The target is a bacterial protein of the CbrC family, or possibly one domain of it.

Target sequence: MATDLPIFKYHPNPLATGSIVQSPVACECCGEKTGYIYKASFYAIEEVNAICPWCIRSGKAAEMFKGSYSDDWPLQQAGLSEEIISEVTERTPGFESWQQEVWLTHCNDACAYLGDASKDDVGKLADGIGYIDDGQQWSSENYLELGKYYESKGSPALYKFQCLHCQKILFGIDAC

The starting binder, a 77-residue minibinder: MDLSPLIEDKETALFVKRLAREARETDDEEVMQEIKDLILDIFDEFGIDPPKSMKHGSVYKFRHIIKKVVDVLEEAQ

Predicted structure:
Amino acid sequence: MATDLPIFKYHPNPLATGSIVQSPVACECCGEKTGYIYKASFYAIEEVNAICPWCIRSGKAAEMFKGSYSDDWPLQQAGLSEEIISEVTERTPGFESWQQEVWLTHCNDACAYLGDASKDDVGKLADGIGYIDDGQQWSSENYLELGKYYESKGSPALYKFQCLHCQKILFGIDAC
Amino acid sequence: MDLSPLIEDKETALFVKRLAREARETDDEEVMQEIKDLILDIFDEFGIDPPKSMKHGSVYKFRHIIKKVVDVLEEAQ
């Protein structure tokens, strides 16, 4: 079926993550009924509710509305170049979060966002596959306890990322 | 949101810009919340109606949006 969506380096499957959905609504940026609309946060001084993926990829929507899809502050604190920061925040679909969208970094680059962690992802943490990137040292015992009650799209939320260079799996943690 | 009333009050606009800077430079959520409340009170006094995400989002999301407000205020200067 259609695989015509733009390619996003830092968010490779936005349909699977739910940040982009099929919709008959016209894009507020280009005016076209493209068949897809962005369904997560867009930060601007005006309310903008319908942006198509092509206007995200091109940067036209971010430019037109002076907006962004995610917070640049964590990327700046990681010392990333303005080129990478603008790609992530102005030309990449964001995702829904409880408190904050902390876009994870590794190997001097932004990571690729892969969606909410599955129960299987959490189960593998105790086996040393991936880690929660919250500045704390998690024990295998702590990961096993988390796995007992973790629910995808629940609280706490775990946002799955992967380093584009070394392929390490990282999780951001967020709570209501 | 129409920022014209704030743009025309340079002293208040400068104060809002300073508050936004303080919000980005702190790790203290209580300080962030106090700044959010104060800025929203200023908007209310000036008849400025901010978007729902600014009024009802977390302090972190507010901090992100207020940067866009600062950009508008600086552009008008």
């Amino acid at each position: 079926m259609a695989t015509d969506l733009p390619i996003f380096k830092y968010h490779p499957n936005p349909l699977a993550t739910g940040s982009i959905v099929q919709s008959p609504v016209a894009c507020e940026c280009c005016g076209e009924k493209t068949g897809y609309i962005y369904k997560a946060s867009f930060y601007a001084i005006e309310e903008v509710n319908a942006i198509c993926p092509w206007c995200i990829r091109s940067g036209k929507a971010a430019e037109m509305f002076k907006g962004s899809y995610s917070d640049d502050w964590p990327l700046q604190q990681a010392g990333l170049s303005e080129e990478i920061i603008s790609e992530v925040t102005e030309r990449t679909p964001g995702f829904e979060s409880w408190q904050q969208e902390v876009w994870l970094t590794h190997c001097n680059d932004a990571c690729a966002y892969l969606g909410d962690a599955s129960k299987d992802d959490v189960g593998k943490l105790a086996d040393g596959i991936g880690y929660i990137d919250d500045g704390q040292q998690w024990s295998s015992e702590n990961y096993l306890e988390l796995g007992k009650y973790y629910e995808s799209k629940g609280s706490p939320a775990l946002y799955k990322f992967q380093c584009l260079h070394c392929q390490k799996i990282l999780f951001g943690i967020d709570a209501c | 949101m129409d920022l014209s009333p704030l743009i025309e009050d340079k002293e208040t606009a400068l104060f809002v810009k300073r508050l936004a800077r303080e919000a980005r430079e702190t790790d203290d959520e209580e300080v962030m919340q106090e700044i959010k409340d104060l800025i929203l009170d200023i908007f209310d006094e000036f008849g400025i109606d901010p978007p729902k995400s600014m009024k009802h989002g977390s302090v972190y999301k507010f901090r992100h949006i207020i940067k866009k407000v600062v950009d508008v205020l600086e552009e008008a200067q």

The target's site is mostly loops, including Y43 to I45, K66 to D71 and S97 to E101, with a helical stretch around D72 and W73. Every structure here is a computed model, and every binding outcome is a prediction drawn from those models. All mutations are in the binder, and the best design so far is called the reference.

## Trial 1

Q: What do H64A and K68H, both in helix 5, do?

A: Predicted affinity is higher, and the pair becomes the reference. A64 gives up histidine's hydrogen bonds but still rests against target Y43 and D71. H68 keeps lysine's hydrogen bond to target S68 and adds bonds to the backbone of target Y43 and K66. Either mutation could be responsible.

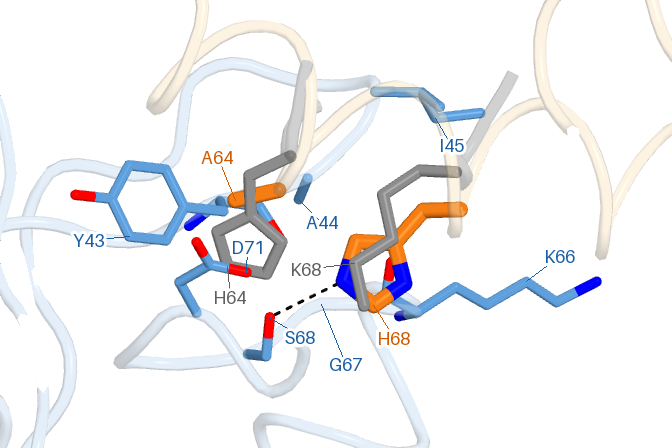
K68H and H64A near target Y43, S68 and D71, with old side chains gray, new ones orange and target residues blue. The close-ups each come from a single predicted structure, whose polar contacts are dashed; some don't hold up in repeat predictions, and the text doesn't count them.

## Trial 2

Q: What about Y60H with A64M?

A: Their predicted effect is negative. H60 meets target Q100 as tyrosine did, while M64 additionally reaches target S70. Binder R24 loses its hydrogen bond to target Q76. Methionine may be too bulky here, but it is not tested alone.

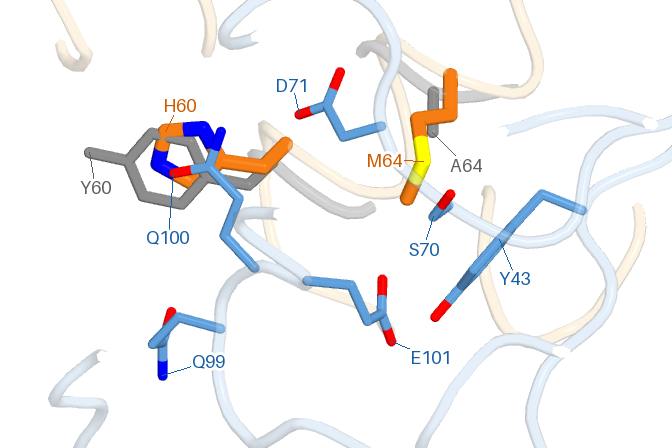
A64M and Y60H near target Y43, S70, D71 and Q100.

## Trial 3

Q: How do R63K and H68D fare?

A: Predicted affinity is far lower. The complex cannot be modelled reliably, so the new contacts are unknown. R63 had formed a salt bridge with target D71 and lain against W73. Aspartate at 68 may also be repelled by the backbone carbonyls of the target's loops.

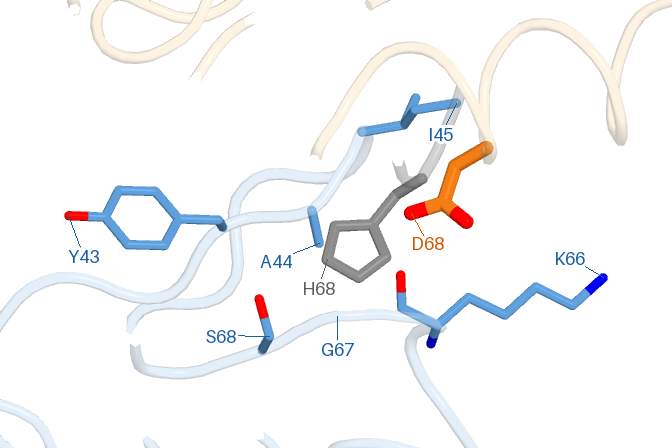
H68D near target Y43, K66 and S68.

## Trial 4

Q: What follows from H68V and V72Y?

A: The pair lowers predicted affinity. Valine touches target Y43, A44 and I45, but its side chain cannot make histidine's hydrogen bonds. Y72 presses on target I45 and K66, which V72 only grazed, apparently without compensating.

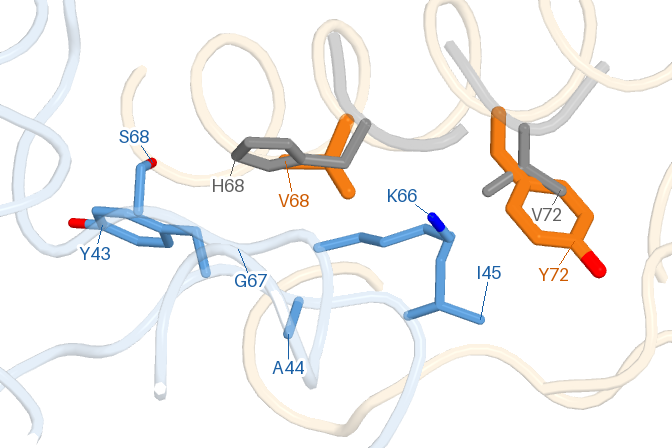
H68V and V72Y near target Y43, I45 and K66.

## Trial 5

Q: And K52I in helix 4, with V72P in helix 5?

A: The predicted effect is strongly negative. I52 preserves the backbone hydrogen bond to target E47. P72 makes no lasting contact, and binder E75 loses its salt bridge to target K66. Proline may distort the helix, although K52I could contribute.

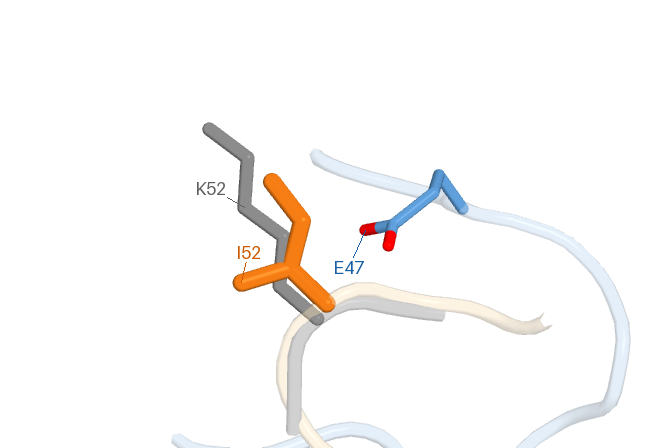
K52I beside target E47.

## Trial 6

Q: What happens with M1F, at the N-terminus, and H68T?

A: Predicted affinity is much lower. F1 keeps methionine's contacts with target I45. T68 still hydrogen-bonds to the backbone of target Y43 and K66, but loses G67 and S68. Those backbone bonds alone seem insufficient.

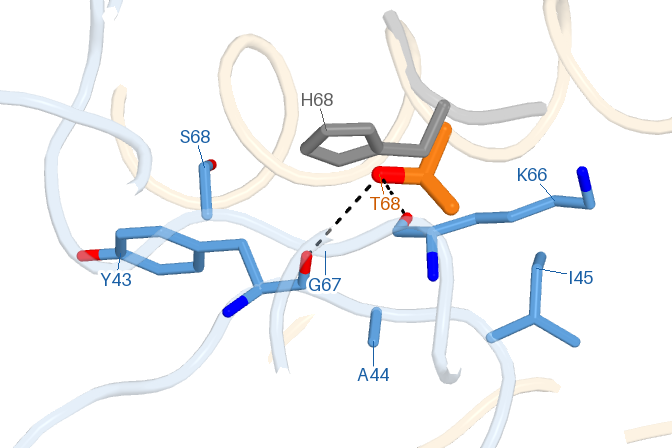
H68T near target Y43, K66 and S68.

## Trial 7

Q: What do R24E, in helix 2, and R63K do together?

A: They have a large negative predicted effect. R24's salt bridge to target D72 and R63's to target D71 both vanish, and E24 brings negative charge toward this acidic patch. Binder K67 now pairs with both aspartates, seemingly too little to make up the loss.

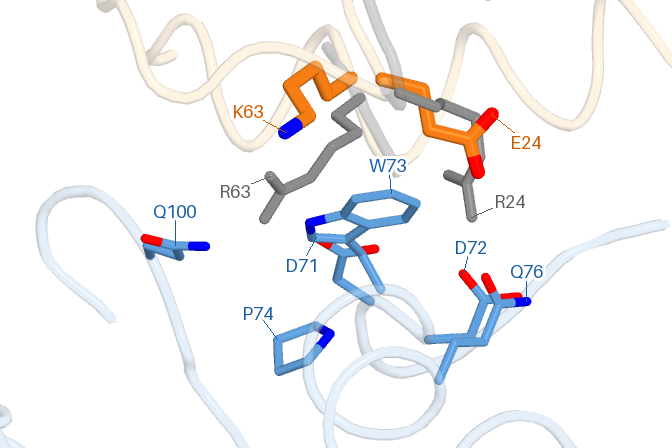
R24E and R63K near target D71, D72 and W73.

## Trial 8

Q: What does H68M do alone?

A: Predicted affinity is lower. Methionine lies against target Y43, G67 and S68 without histidine's hydrogen bonds, and binder E75 loses its salt bridge to target K66. This single mutation shows that position 68 matters, whether through its ring or its polarity.

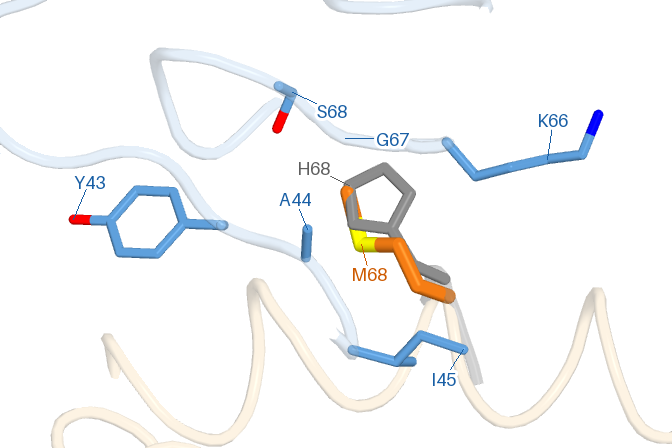
H68M near target Y43, G67 and S68.

## Trial 9

Q: How about Y60R and K67D in helix 5?

A: The predicted effect is sharply negative, and no dependable binding arrangement emerges. Y60 had rested on target Q100, and K67 on target D72. An aspartate facing D72 suggests repulsion, but the loss of tyrosine could matter too.

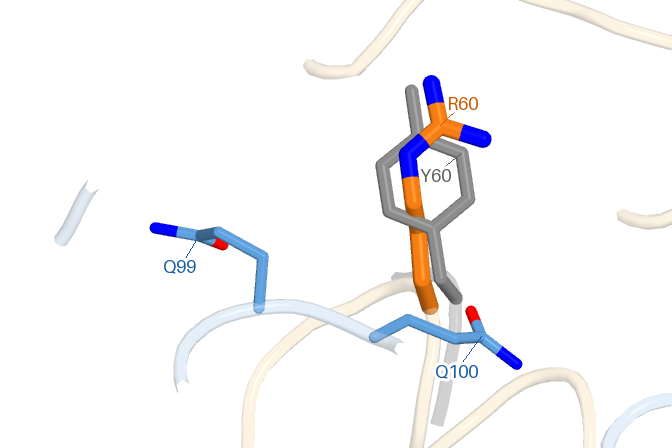
Y60R near target Q99 and Q100.

## Trial 10

Q: What comes of I66L, also in helix 5?

A: Predicted affinity is higher, and I66L joins the reference. Neither side chain touches the target consistently, so contacts do not explain the gain. Leucine generally suits helices better than isoleucine and may steady this one.

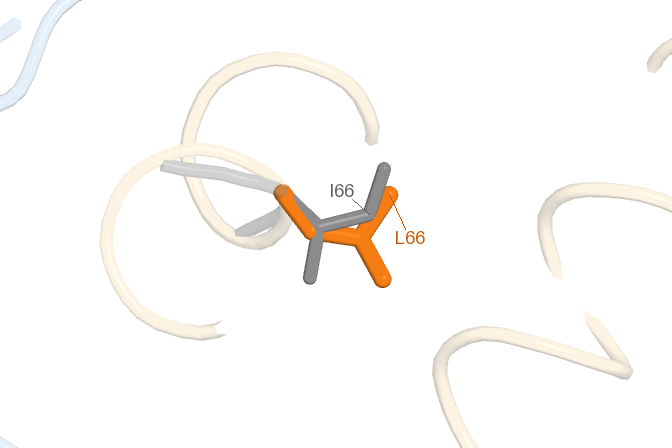
I66L, with no target residue close enough to be drawn.

## Trial 11

Q: What if K67R accompanies H68M?

A: This combination has far lower predicted affinity. R67 adds a salt bridge to target D72, but M68 again lacks histidine's hydrogen bonds, and binder R63 leaves target W73. Methionine was already unfavorable in an earlier reference, and arginine does not rescue it.

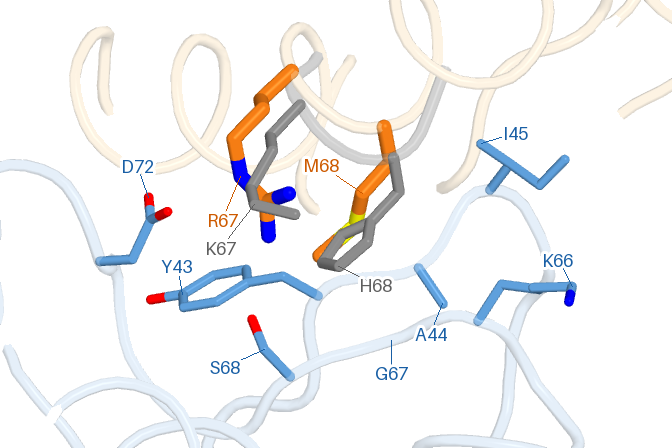
H68M and K67R near target Y43, S68 and D72.

## Trial 12

Q: How does H68F compare?

A: Predicted affinity is about the same, so the reference keeps histidine. Phenylalanine makes none of the hydrogen bonds, yet covers target Y43, K66, G67 and S68. Set beside methionine, this suggests that a flat ring matters more than polarity.

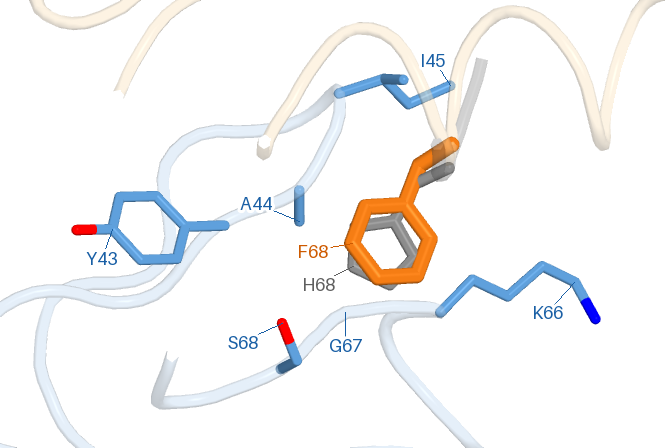
H68F near target Y43, K66, G67 and S68.

## Trial 13

Q: What results from R24K with E75L, in helix 5?

A: The predicted effect is negative. K24 retains contacts with target W73 and Q76 but, despite its charge, loses the salt bridge to D72. L75 cannot pair with target K66 as glutamate did. Either loss could account for the decline.

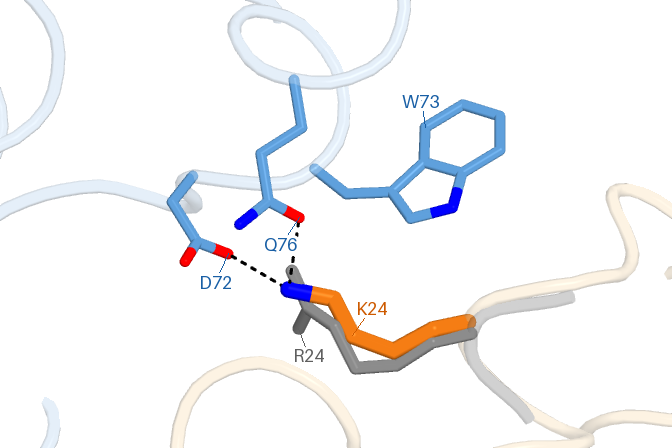
R24K near target D72, W73 and Q76.

## Trial 14

Q: What do A23L in helix 2 and I65W in helix 5 bring?

A: Their predicted effect is positive, and both enter the reference. I65 touched only target Y43, whereas W65 also covers A44 and hydrogen-bonds to its backbone. Binder M54 now meets target Y43 too. Tryptophan is the likelier cause, since position 23 stays off the interface, but L23 could help the fold.

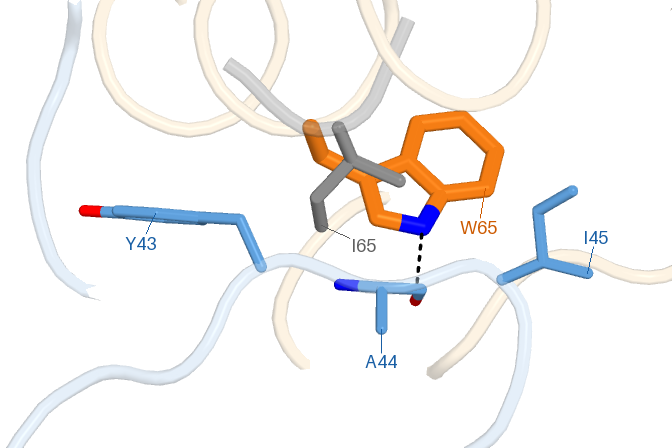
I65W near target Y43, A44 and I45.

## Trial 15

Q: And M54P in helix 4, with K61H in helix 5?

A: The predicted effect is roughly neutral, and the reference stands. Both positions lose contact with target Y43. H61 keeps a hydrogen bond to target S97 and gains one to the backbone of Q99, which may offset the losses.

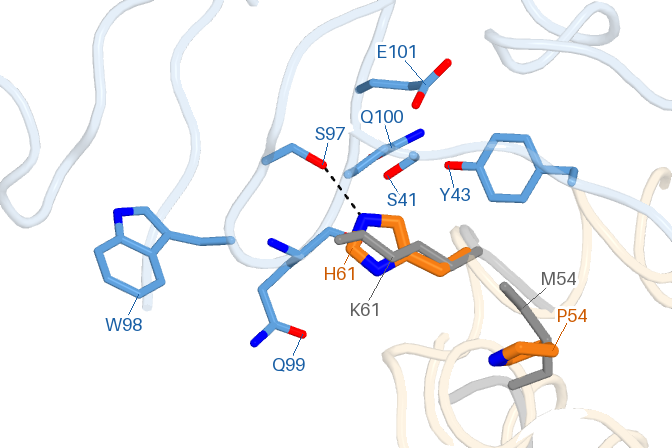
K61H and M54P near target Y43, S97 and Q99.

## Trial 16

Q: What does H68Y do?

A: It leaves predicted affinity essentially unchanged and is not adopted. Tyrosine keeps the hydrogen bond to target S68 and extends to A44 and I45, but drops the backbone bonds to target Y43 and K66. Again, one aromatic ring seems able to replace another.

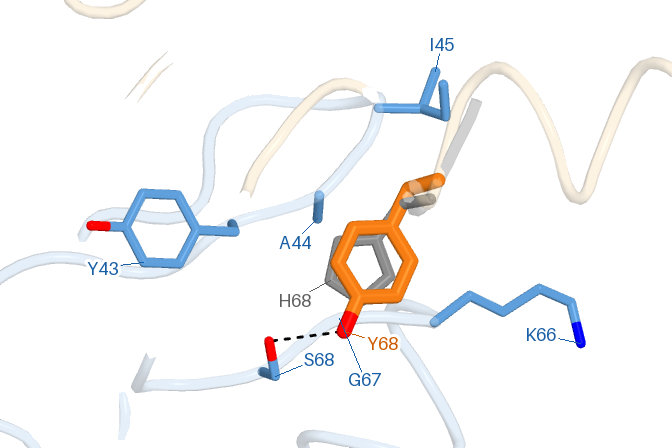
H68Y near target Y43, I45, K66 and S68.

## The overall best

The best design comes from trial 14 and carries A23L, H64A, I65W, I66L and K68H. Its predicted affinity is far higher than the starting binder's, and its interface is modelled with confidence.

Final sequence: MDLSPLIEDKETALFVKRLARELRETDDEEVMQEIKDLILDIFDEFGIDPPKSMKHGSVYKFRAWLKHVVDVLEEAQ

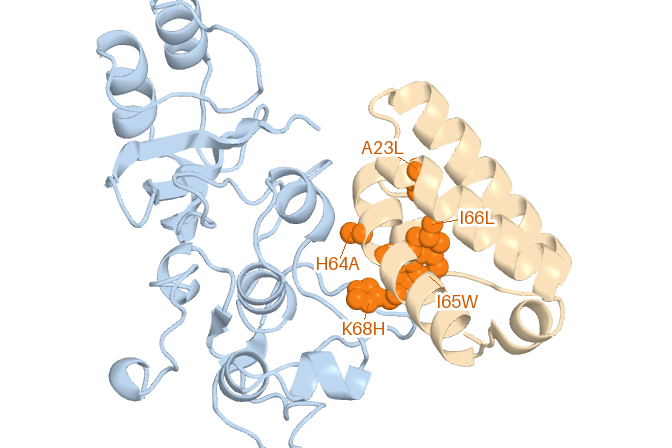
The final complex, with the target pale blue, the binder pale orange and side chains that differ from the start as orange spheres.

## What this target wants

Binder helix 5 carries most of the interface. The predictions favor an aromatic ring at 68, whether histidine, phenylalanine or tyrosine, against target Y43 and the K66 to S68 loop. They also favor leucine at 66, away from the target, and, with less certainty, alanine at 64 and tryptophan at 65 beside target Y43.

Paired mutations suggest keeping binder R24 and R63 for target D72 and D71, binder E75 for target K66, and binder Y60 for target Q100. Lysine or histidine at 61 can hydrogen-bond to target S97.

The predictions disfavor methionine at 68. On evidence from pairs alone, they also argue against valine or threonine at 68, acidic residues at 24, 67 or 68, lysine in place of either arginine, and proline at 72.